The target was a bacterial CENP-V/GFA domain-containing protein with the sequence: MKIDGGCHCGAITYEAEVDPEKTSICHCTDCQQLTGTAFRVTVPATEDHYRITSGEPKIYIKTVASGAKRTQAFCADCGSHLYATSVGDGPKVYGIRVGTSRQRQNLVPRHQKWHRSALHWLPEFEGMTTVEEQ

The starting design was an 82-residue minibinder with the sequence: SRRAAIFGLSELIAREAVEQILEIIEPQPLTDDDYGGVAAVLYYYLDPEQMEEFRRLAAGETDPRQKAALLRIVALAEEFGQ

Here is the predicted structure of the unmutated complex.
């Protein structure tokens, strides 16, 4: 499935090719803090299937308890979060923020992760594979 | 070549994913930063049953270098979203 999107102000645009069946919700508390909402919705693309078409995102490096690092990319002008990826020169997967895609209505989450951290006021989502931890 | 092999992992069962990952890491040492993309494939593309089978196969690997690399990749994947 081909998708395109960008940040809210339009300074940054991208194109990707994704499998929409791999769209997921993450309920972890880092996702809650980074997004400022109940959870994060992500669709992955491998690096050969993702490109920035205009602009340049700003990078925040998140370090987890083990010392592992994740790139968090966002628009410095409007604050829109665009993707997360690995650091270094190794192969990359881009975790694209579904809300930035023009095709967002067709990117329906099939999986939810860190469900034990989900905010208790959320309704139960139907038709999803649920993982309580990770 | 290594990069192209990672793109194929999303279509594989856990046993085939172990074999493909071992081919990726065989030629030279990799760092935690280099393992990030492989760990992301496990996190985003494997379902829970496939991930559990991958974990079991990694723990059963007999080559010490290959076992250490597979277990490190599992640990990185399990830290996603923390």
């Amino acid at each position: 499935m081909k998708i395109d999107g960008g940040c809210h102000c339009g300074a940054i645009t991208y194109e990707a090719e994704v499998d929409p069946e791999k769209t997921s919700i993450c309920h972890c508390t880092d996702c809650q803090q980074l997004t400022g909402t109940a959870f994060r919705v992500t669709v992955p693309a491998t690096e050969d299937h993702y490109r920035i078409t205009s602009g340049e995102p700003k990078i925040y490096i998140k370090t987890v308890a083990s010392g592992a690092k994740r790139t968090q990319a966002f628009c410095a002008d409007c604050g829109s979060h665009l993707y997360a990826t690995s650091v270094g020169d190794g192969p990359k997967v881009y975790g694209i923020r579904v809300g930035t895609s023009r095709q967002r209505q067709n990117l329906v989450p099939r999986h939810q992760k860190w469900h034990r951290s989900a905010l208790h006021w959320l309704p139960e989502f139907e038709g999803m594979t649920t993982v309580e931890e990770q | 070549s290594r990069r192209a092999a990672i793109f194929g992992l999303s279509e594989l069962i856990a046993r085939e994913a172990v074999e493909q990952i071992l081919e990726i890491i065989e030629p030279q040492p990799l760092t935690d930063d280099d393992y990030g993309g492989v760990a992301a494939v496990l996190y985003y593309y494997l379902d829970p049953e496939q991930m559990e089978e991958f974990r079991r196969l990694a723990a059963g690997e007999t080559d010490p270098r290959q076992k250490a690399a597979l277990l490190r990749i599992v640990a990185l994947a399990e830290e996603f979203g923390q």

At the centre of the site, the binder's helix 3 laid A40, Y44 and Y45 over a surface formed by target strand residues T42, P44, V93 and G95. Helix 1 brought R3, I6 and F7 to target T46, E47 and the loop around P91. Binder Y43 met target K113, binder P48 met target T129 and V131, and the C-terminal end reached target V64, S66 and R70.

All structures and effects on binding are a prediction model's presumably reasonable guesses, not measurements. Each design was made by substitution in the best binder so far, called the reference.

## Design 1: Y45→T + G81→F

Put simply, Y45→T + G81→F was predicted to make the binder stick less tightly. Y45 had rested against target K22 and P44, with a backbone hydrogen bond to K22, whereas threonine only grazed K22. F81 found new packing on target V64 and W114, but the pair was a net loss, perhaps because threonine was too short to replace the ring.

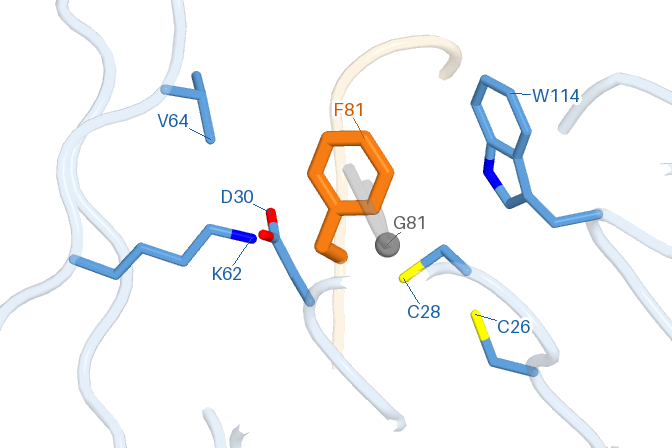
G81→F near target C26, C28, V64 and W114, with the old residue in gray, the new side chain in orange and target residues in blue. The close-ups each come from a single predicted structure, whose polar contacts are dashed; the text counts only contacts that most of the models share.

## Design 2: I6→E + G37→E

Computationally, the binder carrying I6→E + G37→E bound far less favorably than the reference. I6 had lain against target P91, and G37 had sat at the edge of target P91 and V93. The new binder could not be placed reliably, so its contacts were unknown. Carboxylates would plausibly be costly to bury against this nonpolar patch.

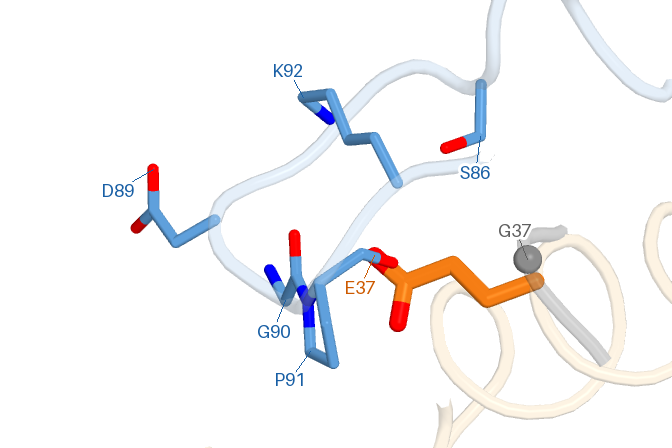
G37→E beside target S86, D89, G90, P91 and K92.

## Design 3: Y45→R + G81→S

The binder bearing Y45→R + G81→S was expected to stick worse than the reference. R45 kept the backbone hydrogen bond to target K22 but packed against target T46 in place of K22 and P44. S81 gained contact with target C28 and a hydrogen bond to target K62. Losing the ring may have outweighed such gains, and binder E11 also came close to the like-charged target D19.

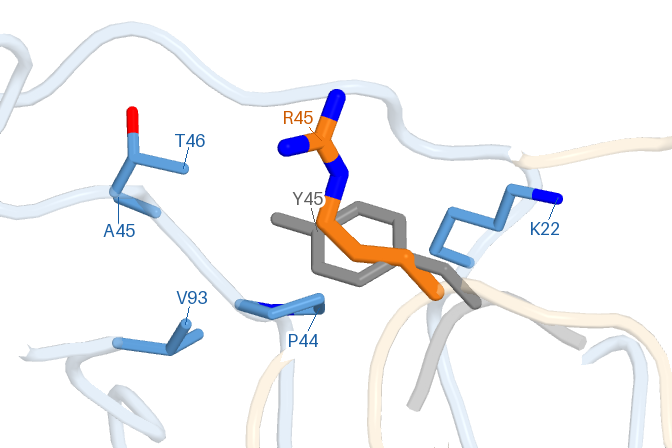
Y45→R among target K22, P44, T46 and V93.

## Design 4: D33→S + E78→D

In the prediction, D33→S + E78→D made the binder stick more tightly, and both substitutions were carried forward. Neither position had more than glancing contact before or after. Elsewhere, binder Y45 gained hydrogen bonds to the backbone of target P44 and T46, and binder P48 reached target H111, although binder Y44 left target T42. Removing a negative charge near target D89 may have helped the binder settle, but neither substitution was tested alone.

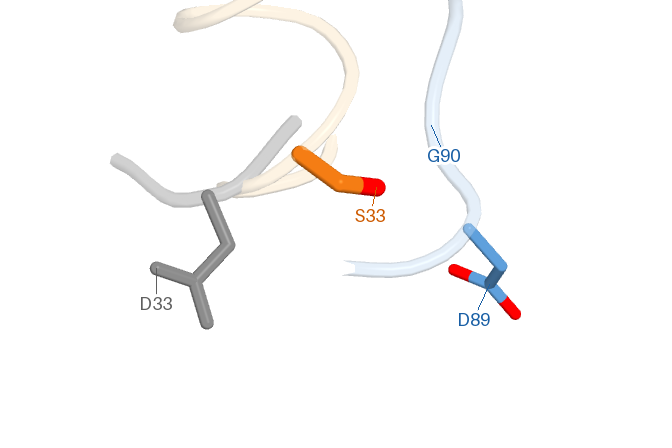
D33→S near target D89 and G90, with the old binder laid onto the new pose.

## Design 5: Y43→E + P48→Y

As modelled, the binder carrying Y43→E + P48→Y bound unfavorably compared with the new reference. E43 kept the backbone hydrogen bond to target K113 and exchanged packing on that lysine for a salt bridge. Y48 retained target V131 but lost target H111 and T129. An exposed ion pair competes with water, and this one may not have repaid the lost packing.

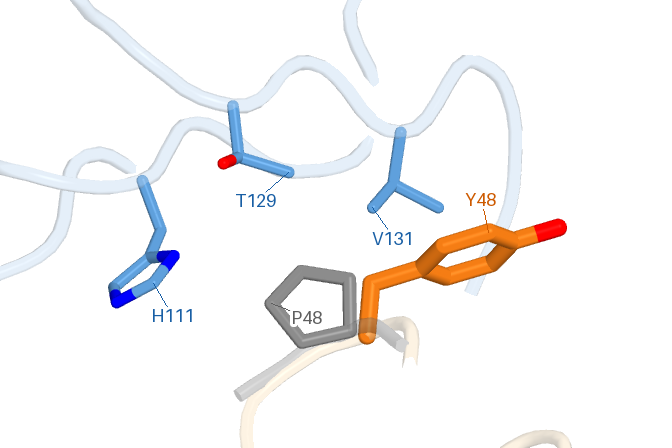
P48→Y beside target H111, T129 and V131.

## Design 6: A40→L + Y43→W

The binder bearing A40→L + Y43→W was predicted to hold the target less well than the reference. L40 touched target S86 as well as V93, and W43 reproduced the tyrosine's contacts with target K113. The contacts did not explain the decline, though the larger side chains may have crowded the interface.

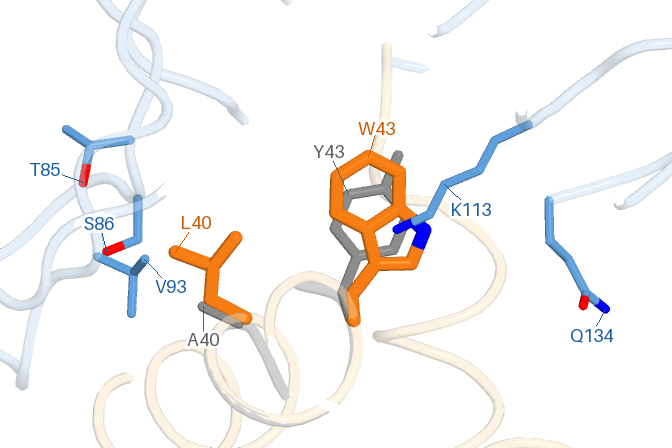
A40→L and Y43→W with target S86, V93, K113 and Q134.

## Design 7: F80→V + G81→D

Put simply, F80→V + G81→D tightened the predicted binding, and this design became the reference. V80 made a backbone hydrogen bond to target R70, where phenylalanine had packed. G81 had only skirted the target, but D81 lay against target C26 and C31, formed a salt bridge with target R40 and made a backbone hydrogen bond to target K62. An acid suited this basic neighborhood and probably helped anchor the tail, although its share was not separated from the valine's.

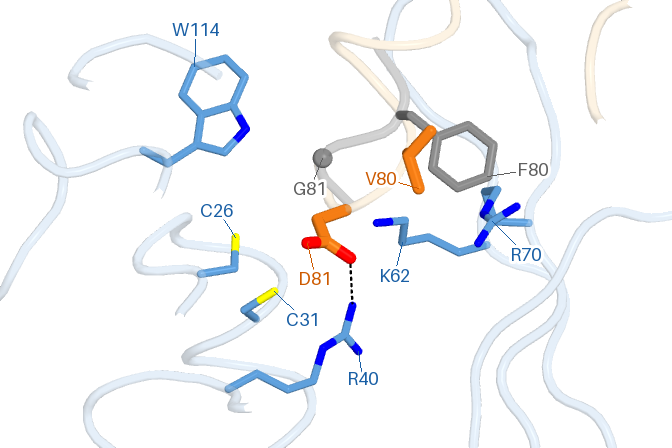
F80→V and G81→D among target C26, C31, R40, K62 and R70.

## Design 8: A40→T + D78→G

Computationally, the binder carrying A40→T + D78→G bound less favorably than the reference. T40 still met target V93, and position 78 remained marginal. Binder R55 gained a hydrogen bond to target Q134, while binder Q82 lost its backbone hydrogen bond to target K62. Threonine and glycine both form helices less readily than the residues they replaced, which may have contributed.

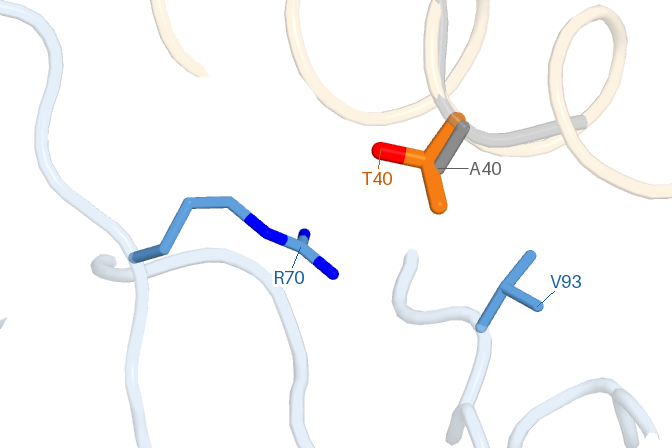
A40→T with target R70 and V93.

## Design 9: P48→A + V80→I

The binder bearing P48→A + V80→I stuck worse than the reference in the model. A48 kept only faint contact with the target H111, T129 and V131 patch that proline had covered, and I80 lost the backbone hydrogen bond to target R70. Packing also disappeared at binder F7, Y45 and E79, suggesting a wider loosening.

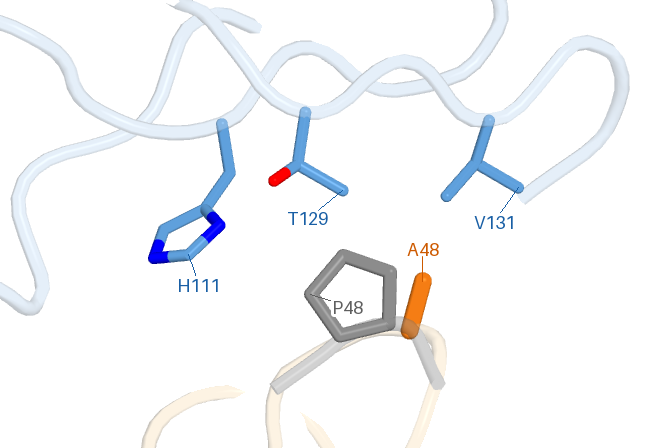
P48→A beside target H111, T129 and V131.

## Design 10: F7→L + S10→A

Together, F7→L + S10→A made the binder stick more tightly by prediction, and both were kept. L7 preserved the packing on target T46, E47 and P91, giving up only K92. A10 brushed target T46 where serine had made no lasting contact, and binder V41 now reached target V93. Leucine and alanine both favor helices, so a steadier helix 1 was one possible explanation.

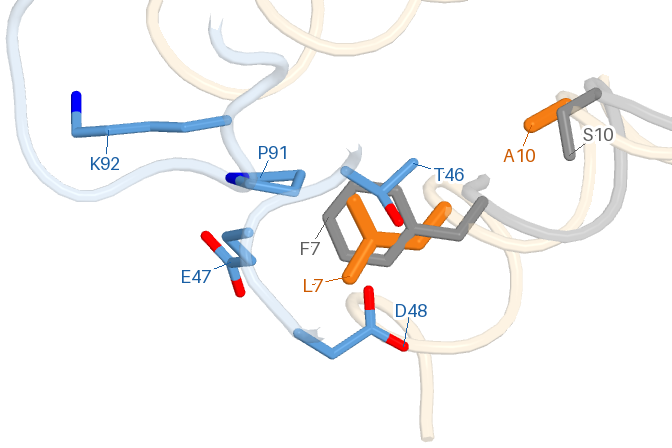
F7→L and S10→A near target T46, E47, P91 and K92.

## Design 11: L7→S + Y45→N

The computed binding of L7→S + Y45→N compared very unfavorably with that of the new reference. S7 retained only target T46. N45 kept the backbone hydrogen bond to target K22 but lost the ring's packing on target K22, P44, T46 and V93, along with the hydrogen bonds to the backbone of P44 and T46. These short polar side chains probably left too much of the site uncovered.

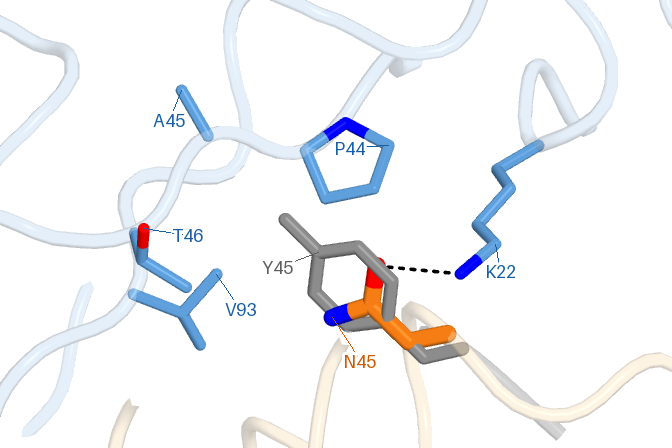
Y45→N among target K22, P44, T46 and V93.

## Design 12: I6→L + S33→P

The binder bearing I6→L + S33→P was expected to stick far worse than the reference. Leucine matches isoleucine in size but branches differently, and L6 lost its hold on target P91. P33, like the serine, only skimmed target D89 and G90. The lost packing, a backbone constraint from proline in helix 3, or both could have been responsible.

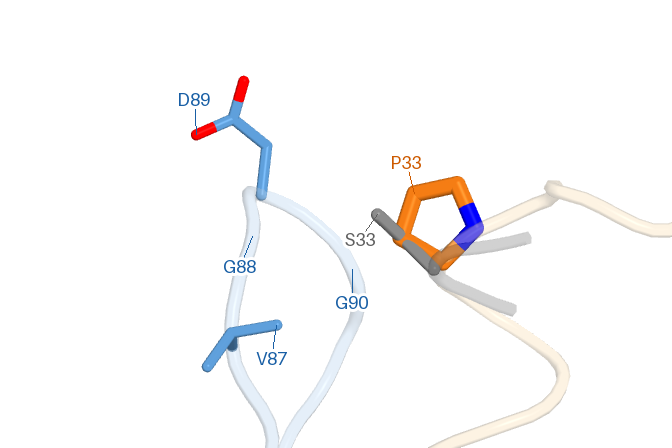
S33→P alongside target V87, G88, D89 and G90.

## Design 13: I6→W + L7→M

In short, I6→W + L7→M made the modelled binder stick much less tightly. W6 still touched target P91, but M7 kept only target E47, losing T46 and P91. Binder Q82 also left target C28. The bulky indole may have displaced its neighbor, so that helix 1 no longer fitted closely.

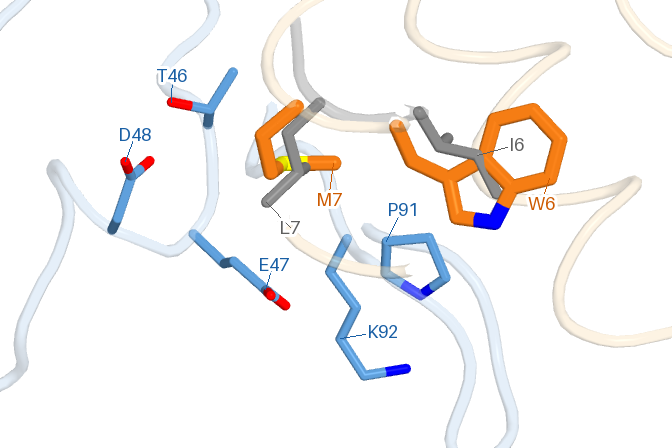
I6→W and L7→M with target T46, E47, P91 and K92.

## Design 14: L7→M + D81→S

Computationally, the binder carrying L7→M + D81→S bound unfavorably compared with the reference. With I6 beside it, M7 kept all of leucine's partners and added target K92. S81 made hydrogen bonds with target R40 and W114, but lost the salt bridge to R40, the bond to target K62 and the packing on target C26 and C31. Removal of the aspartate therefore seemed the likelier cause, though it was not isolated.

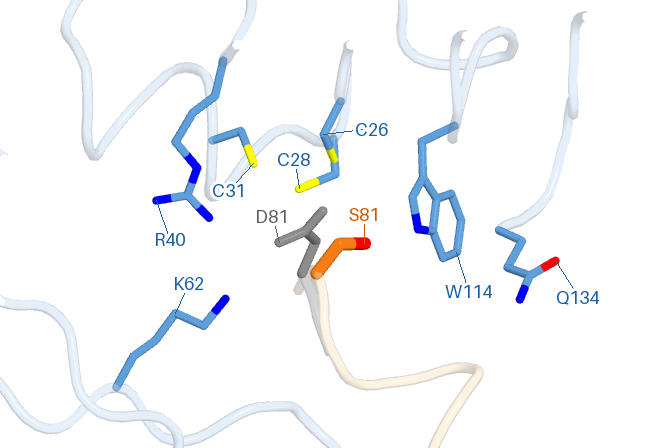
D81→S among target C26, C31, R40, K62 and W114.

## Design 15: L7→E + Y43→Q

The binder bearing L7→E + Y43→Q was predicted to stick far worse than the reference. E7 had no stable contact, perhaps because target E47 and D48 repelled it. Q43 lost the tyrosine's backbone hydrogen bond to target K113 and its packing on target K113 and Q134. Binder Y44 shifted from target T42 toward K22 and T46, suggesting that the central helix had slipped.

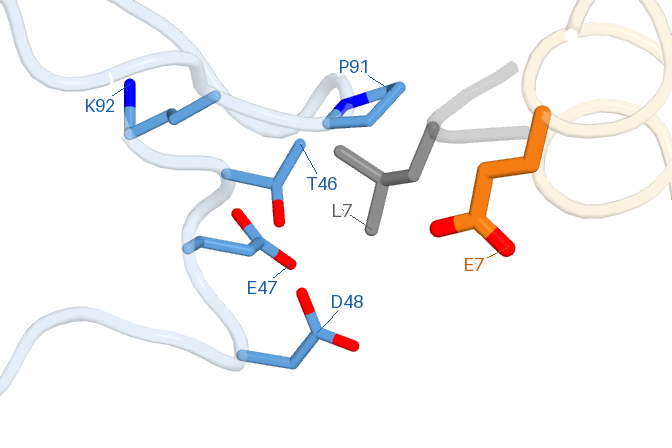
L7→E near target T46, E47, D48 and P91.

## Design 16: G37→S + V80→E

Put simply, G37→S + V80→E weakened the predicted binding. S37 gained packing on target P91 and a hydrogen bond to its backbone. E80 traded valine's backbone hydrogen bond to target R70 for packing and a salt bridge. These contacts gave no clear reason for the result, but stripping water from the new polar groups may have cost more than their bonds returned.

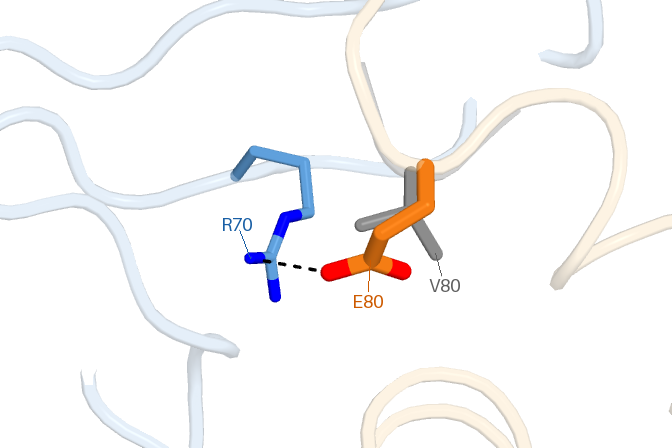
V80→E beside target R70.

## The final design

Design 10 was the best overall, with predicted binding far better than that of the starting design. It carried F7→L + S10→A + D33→S + E78→D + F80→V + G81→D, and its interface was modelled with confidence.

Its sequence was: SRRAAILGLAELIAREAVEQILEIIEPQPLTDSDYGGVAAVLYYYLDPEQMEEFRRLAAGETDPRQKAALLRIVALADEVDQ

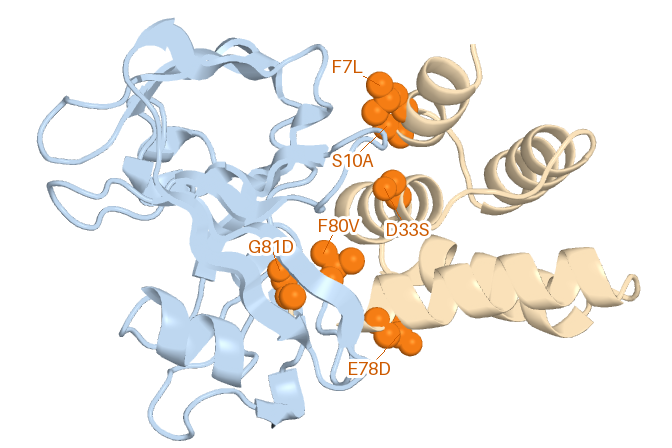
The final complex, with the target in pale blue, the binder in pale orange and the side chains that differ from the start as orange spheres.

## What the target wanted from a binder

The predictions favored a core of tyrosines on helix 3. Binder Y43 lay along target K113, binder Y44 covered target T42, P44, V93 and G95, and binder Y45 combined ring packing with hydrogen bonds to the target backbone. Around them, the preferred binder kept the small G37 and A40, with P48 against target H111, T129 and V131. Y44 was never varied, so its importance rested on contacts alone, as did that of binder R3, paired with target E47, and binder E79, bonded to target S66.

On helix 1, the predictions favored medium-sized, branched nonpolar side chains, I6 and L7, against target P91 and its surroundings. In the binder's tail they favored V80 followed by an acid, D81, facing target R40.

Designs fared worse in prediction with acids at binder positions 6, 7 or 37, with larger residues at 37 or 40, or with any tested replacement of I6, Y43, Y45 or P48. Because substitutions always came in pairs, these single-position preferences remained inferences. Added bulk or a new salt bridge was no guarantee of improvement, and the favored designs refined the edges of the interface while leaving its tyrosine core intact.